# Fitting a minibinder to a GIY-YIG nuclease

This site poses a mixed chemical problem: oily side chains lie among lysines, arginines and polar backbone groups. A binder has to cover the nonpolar patches while compensating any polar group it takes out of water. The target is a bacterial GIY-YIG nuclease family protein, and the binder is a helical minibinder of 76 residues. Every structure here, like every gain, loss or tie, is computed rather than measured.

Target sequence: MPRKYSFYVYILANSTYTVFYTGVTNDLDKRIWQHKRKESKFTSKYNCDILLYYEHFTYIQNAIAREKQLKKWKREWKIQLIKTMNPEMIDLAKDWYKDAL

Starting binder: ETPDEKRLKELQVLMRKDVKESFADNGKKLSKEEAEEIFQFLFSEVEKETEGKGTSPDDKYALFRQYLNEYVEANQ

The two are predicted to dock like this:
Amino acid sequence: MPRKYSFYVYILANSTYTVFYTGVTNDLDKRIWQHKRKESKFTSKYNCDILLYYEHFTYIQNAIAREKQLKKWKREWKIQLIKTMNPEMIDLAKDWYKDAL
Amino acid sequence: ETPDEKRLKELQVLMRKDVKESFADNGKKLSKEEAEEIFQFLFSEVEKETEGKGTSPDDKYALFRQYLNEYVEANQ
Repeated sequence: MPRKYSFYVYILANSTYTVFYTGVTNDLDKRIWQHKRKESKFTSKYNCDILLYYEHFTYIQNAIAREKQLKKWKREWKIQLIKTMNPEMIDLAKDWYKDAL
Repeated sequence: ETPDEKRLKELQVLMRKDVKESFADNGKKLSKEEAEEIFQFLFSEVEKETEGKGTSPDDKYALFRQYLNEYVEANQ
């Protein structure tokens, strides 16, 4: 069955975990691949491609409201949230693309 | 007017508000004219990318958010 309504809010880090990026998408797998390939539509200043955290939503307005909220959180609050899903703060997508090679 | 056309018009109100808010959050207050130009540009890019794909209004809004975020970063 095709996916009817799914949206994700996600948090990425760069390789040194010094920069966090928050975004929203309707296709998490494809979007994370775009970040790892540096294939943004418009040039991005940040090289964030490590997937630390994501949340699923069925309604776009709730996803966007959450995205806006998380963008305003200070780093320490984001780390607490990340650890509820990802205590070791590893790349949740590290094995997603191995078969694409 | 179809339900999708009505829904998309409703979401465009939110998209316009998002443009002004996102730039303001990054230290730049847009004039009404600047905000509309940016909205029209980003929305036209969404329409181009989704042409012929049957993309729902809500999926178009998700893509608009993605483009807006990237555009704001590129214009910092």

Each trial makes a mutation in the template, meaning the best design so far. Target residues are always marked as such, and all others belong to the binder.

## The target's loop and the binder's surface

Tyr67, in helix 3, rests against target Lys41 and Phe42. Does phenylalanine in place of Tyr67 leave binding increased, decreased or unchanged?

Prediction: About unchanged, so the template stays. Phenylalanine keeps both contacts, suggesting that the hydroxyl adds little.

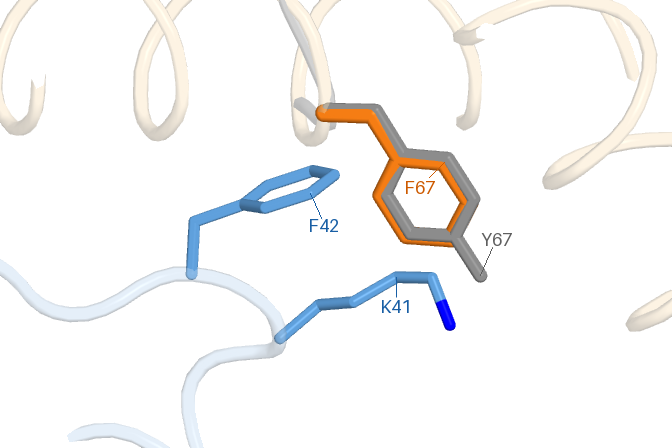
Phenylalanine (orange) in place of Tyr67 (gray), with target Lys41 and Phe42 (blue). These views use one predicted model apiece and draw its polar contacts as dashes; the discussion ignores those that don't recur across predictions.

Glu33, in helix 2, has no lasting contact with the target. How does a variant with lysine in place of Glu33 compare with the template?

Prediction: It binds more tightly and becomes the template. Lys33 makes no lasting contact either. Elsewhere, Arg65 meets target Lys68 and Glu73 leaves target Tyr46, but these shifts do not clearly explain the gain.

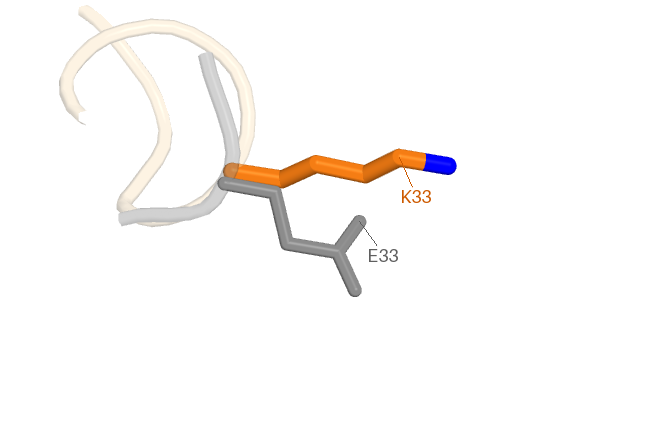
Lysine in place of Glu33, with no target residue close enough to show.

Would tryptophan in place of Tyr67, the ring lying against target Lys41 and Phe42, disrupt binding?

Prediction: Yes, severely, and tyrosine stays. Tryptophan touches the same residues, but despite new contacts elsewhere, hydrogen bonds disappear between Gln66 and target Thr25 and between Glu70 and target Ser40. Since phenylalanine is tolerated, the larger double ring probably displaces its neighbours.

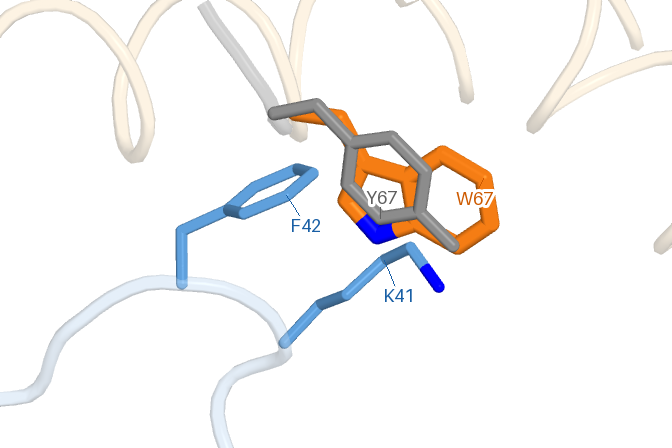
Tryptophan in place of Tyr67, beside target Lys41 and Phe42.

## The start of helix 3

Asp58 leans on target Ile60. Is binding preserved with phenylalanine in place of Asp58?

Prediction: Yes, essentially preserved, and the template stands. The ring keeps target Ile60 and adds target Tyr5, while Arg7 loses its hydrogen bond to target Gln61. Gains and losses may cancel.

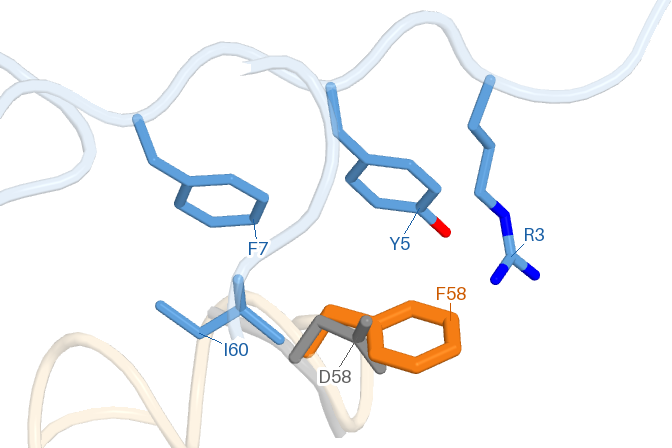
Phenylalanine in place of Asp58, with target Arg3, Tyr5, Phe7 and Ile60.

Ala62 touches target Phe7. With valine in place of Ala62, does the binder hold on any differently?

Prediction: Yes, it holds on better, and valine joins the template. Val62 reaches target Phe7, Thr25 and Ile60, and Gln66 gains a hydrogen bond to the backbone of target Val24. The small branched side chain likely fills space that alanine leaves against the target's strands.

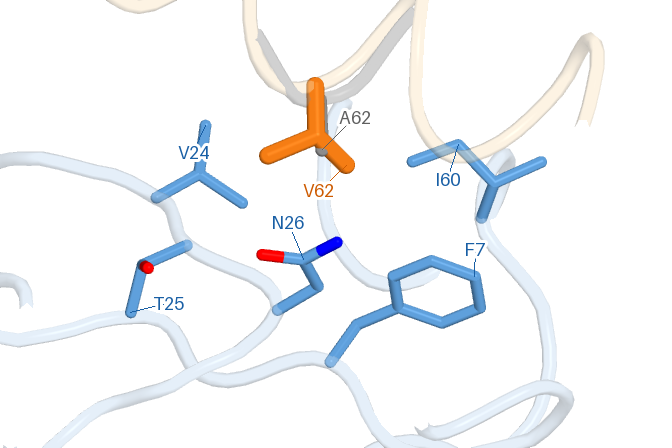
Valine in place of Ala62, with target Phe7, Val24, Thr25, Asn26 and Ile60.

## Helix 2 and the far end of helix 3

Ala35, in helix 2, has no regular partner on the target. Does threonine in place of Ala35 reduce affinity?

Prediction: No, affinity seems steady. Threonine finds no partner either, and alanine stays.

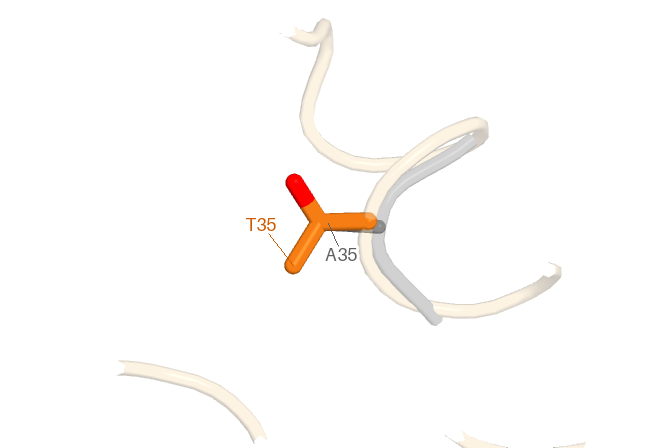
Threonine in place of Ala35, with no target residue nearby.

Asn75 ends helix 3 without a persistent target contact. Does glutamine in place of Asn75 raise binding, lower it or leave it alone?

Prediction: Binding stays about level. The longer amide still does not engage the target and is not carried forward.

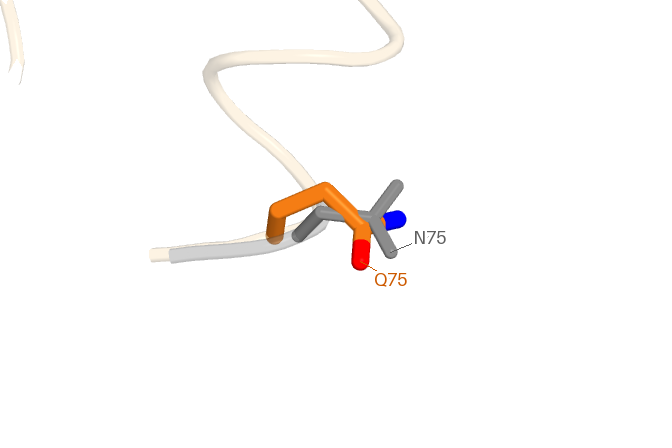
Glutamine in place of Asn75, with no target residue in range.

The binder's Phe41, in helix 2, sits against target Phe42. How does binding compare with tryptophan in place of Phe41?

Prediction: The variant binds much as the template does, so phenylalanine remains. Tryptophan only grazes target Phe42, perhaps at little cost because other binder residues also cover that ring.

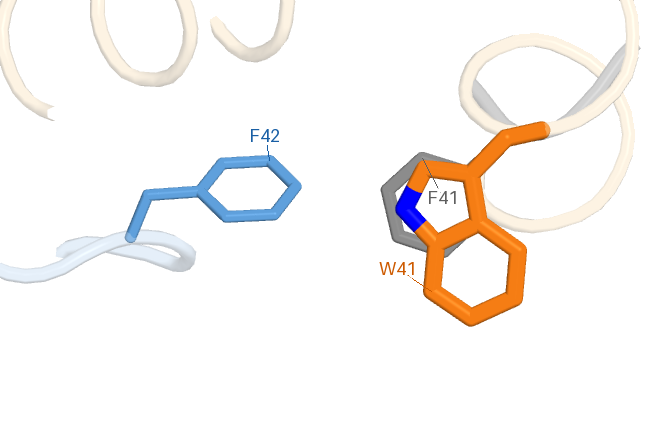
Tryptophan in place of Phe41, beside target Phe42.

Glu70, in helix 3, forms a salt bridge with target Arg31, lies against target Ser40 and Phe42, and hydrogen-bonds to the backbone of target Lys41 and Phe42. Would aspartate in place of Glu70 disrupt binding?

Prediction: Yes, binding weakens, and glutamate stays. Aspartate keeps the salt bridge and its contact with target Phe42 but loses the backbone bonds. Being one carbon shorter, it probably cannot reach those amides.

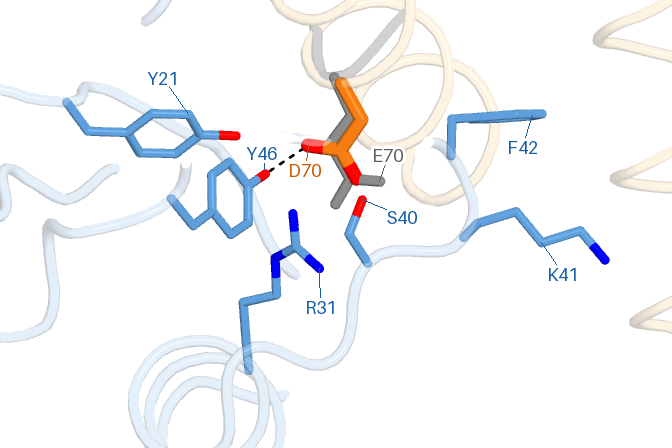
Aspartate in place of Glu70, with target residues including Arg31, Ser40, Lys41 and Phe42.

Is binding preserved with tyrosine in place of Glu70, the acid linking target Arg31 to the target's loop backbone?

Prediction: No, it is greatly reduced, and the template is kept. Tyrosine lies against target Phe42 and Thr43, with neither the salt bridge nor the backbone bonds. Gln66 also loses its hydrogen bond to target Thr25. A bulky neutral ring seems ill-suited to a spot lined with positive charge and hydrogen-bond donors.

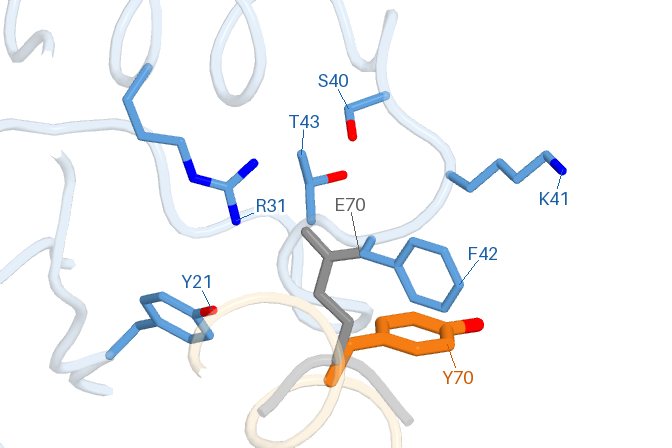
Tyrosine in place of Glu70, with target residues including Arg31, Phe42 and Thr43.

Glu73 touches target Ser44 and hydrogen-bonds to it. With threonine in place of Glu73, does the binder's hold change?

Prediction: Not really, and glutamate remains. Threonine gives up target Ser44 and merely brushes target Lys45, so that hydrogen bond appears dispensable.

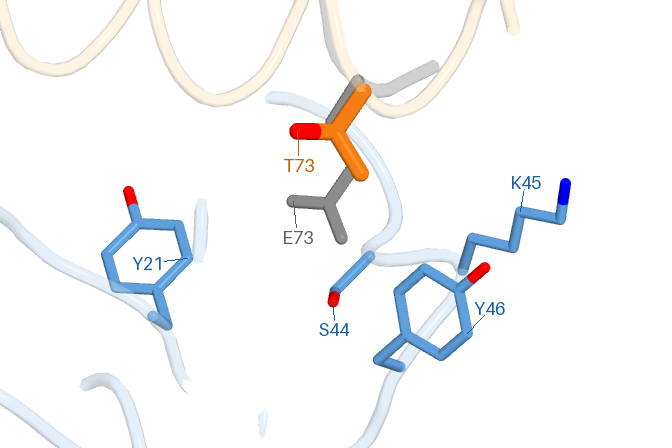
Threonine in place of Glu73, with target Tyr21, Ser44, Lys45 and Tyr46.

## Around target Phe7 and Ile60

Leu11, in helix 1, makes no sustained contact with the target. Does histidine in place of Leu11 reduce affinity?

Prediction: No, affinity seems to increase, and histidine enters the template. His11 lightly touches target Ile60, while Asp58 gains contact with target Phe7. A small adjustment in how the binder sits may be responsible, though these contacts are thin evidence.

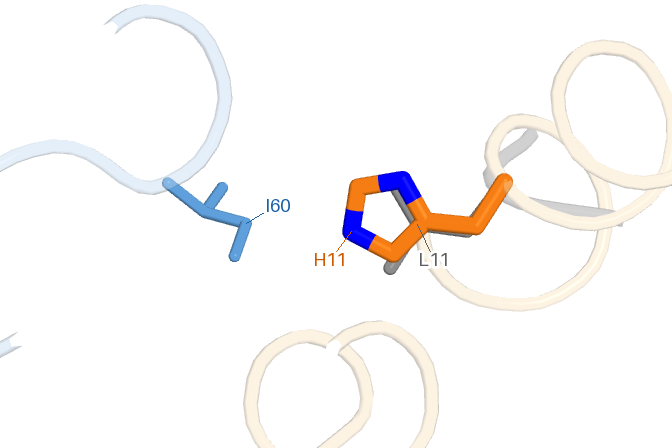
Histidine in place of Leu11, near target Ile60.

Val62 now rests on target Phe7 and Thr25. Is binding increased, decreased or unchanged by leucine in place of Val62?

Prediction: Decreased, so valine stays. Leucine keeps both contacts and adds target Asn26, but Asp58 parts from target Phe7 and Glu73 from target Tyr46. The space seems to suit something larger than alanine yet more compact than leucine.

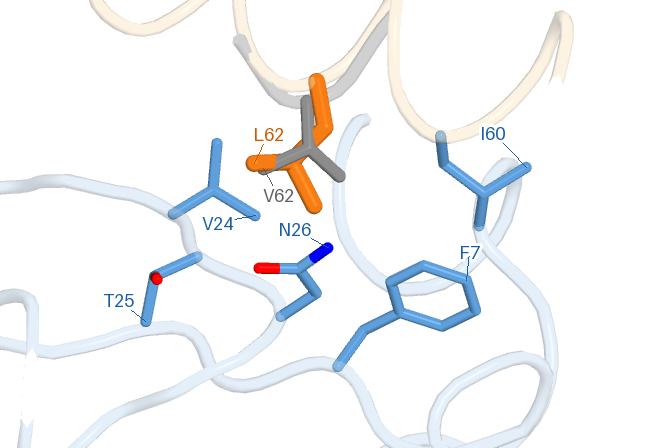
Leucine in place of Val62, with target Phe7, Val24, Thr25, Asn26 and Ile60.

## Loops of the target and binder

In the current template, Glu70 pairs with target Arg31, touches target Ser40 and Phe42, and bonds to the backbone of target Lys41. How does aspartate in place of Glu70 compare in this setting?

Prediction: The variant binds more weakly and is set aside. Aspartate retains the salt bridge and forms hydrogen bonds to target Ser40 and Tyr46. These apparently cannot replace the backbone bond, which is again lost.

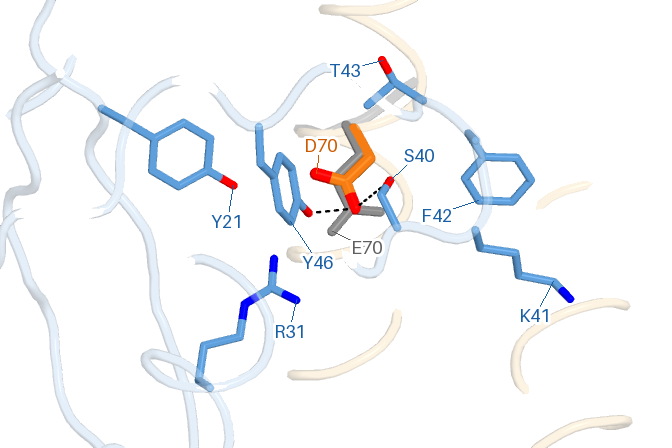
Aspartate in place of Glu70, with target residues including Arg31, Ser40, Lys41 and Tyr46.

Thr55 lies in a binder loop with no stable target contact. Does valine in place of Thr55 lower affinity?

Prediction: No, it looks about the same, and threonine is kept. Valine also lacks a target partner, and a new contact between Asp59 and target Asn26 brings no evident benefit.

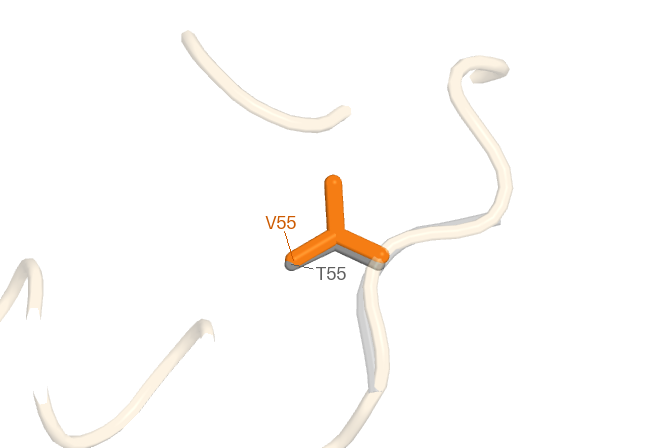
Valine in place of Thr55, with no target residue close by.

Glu45, in helix 2, lies along target Lys41 and forms a salt bridge with it. Would histidine in place of Glu45 disrupt binding?

Prediction: No, binding looks undisturbed, and the template stands. Histidine loses the salt bridge but rests against target Lys41 and Phe42, so ring packing may compensate.

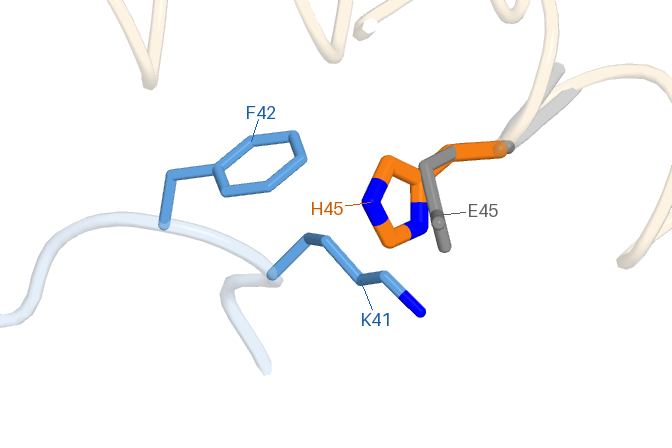
Histidine in place of Glu45, beside target Lys41 and Phe42.

## The whole interface

The best design carries lysine in place of Glu33, valine in place of Ala62 and histidine in place of Leu11. It is predicted to bind far better than the starting binder, and its interface is modelled with confidence.

Final binder: ETPDEKRLKEHQVLMRKDVKESFADNGKKLSKKEAEEIFQFLFSEVEKETEGKGTSPDDKYVLFRQYLNEYVEANQ

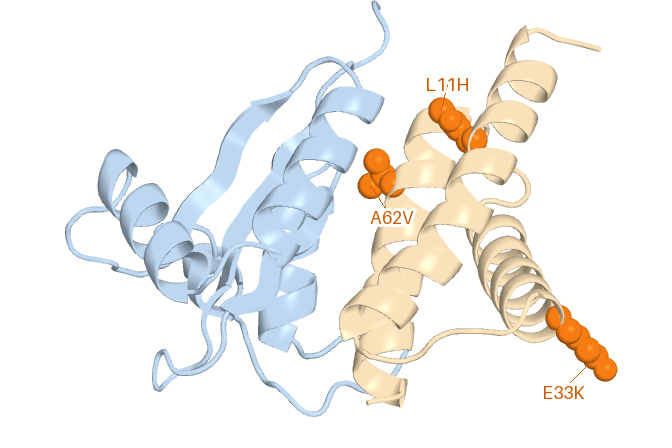
The final complex, with the target pale blue, the binder pale orange and the mutated side chains as orange spheres.

What does this target want from a binder? The predictions favor an interface carried by helix 3. Position 70 suits glutamate, an acid long enough to reach both target Arg31 and the loop backbone. Position 62 suits a compact hydrophobic side chain, valine, against target Phe7 and Thr25. Position 67 takes a single aromatic ring, joining Phe41, Leu42 and Tyr71 around target Phe42.

In the model, Arg65 and Asn69 engage target Glu67, Gln66 bonds to target Val24 and Thr25, and acids on helix 1 pair with target Lys68 and Lys72, although no trial tests these directly. Lys33 and His11 are favored for less clear reasons, while positions 41, 45, 58 and 73 tolerate the replacements tried.

The predictions favor avoiding a shorter acid or a bulky ring at position 70, tryptophan at 67 and leucine at 62.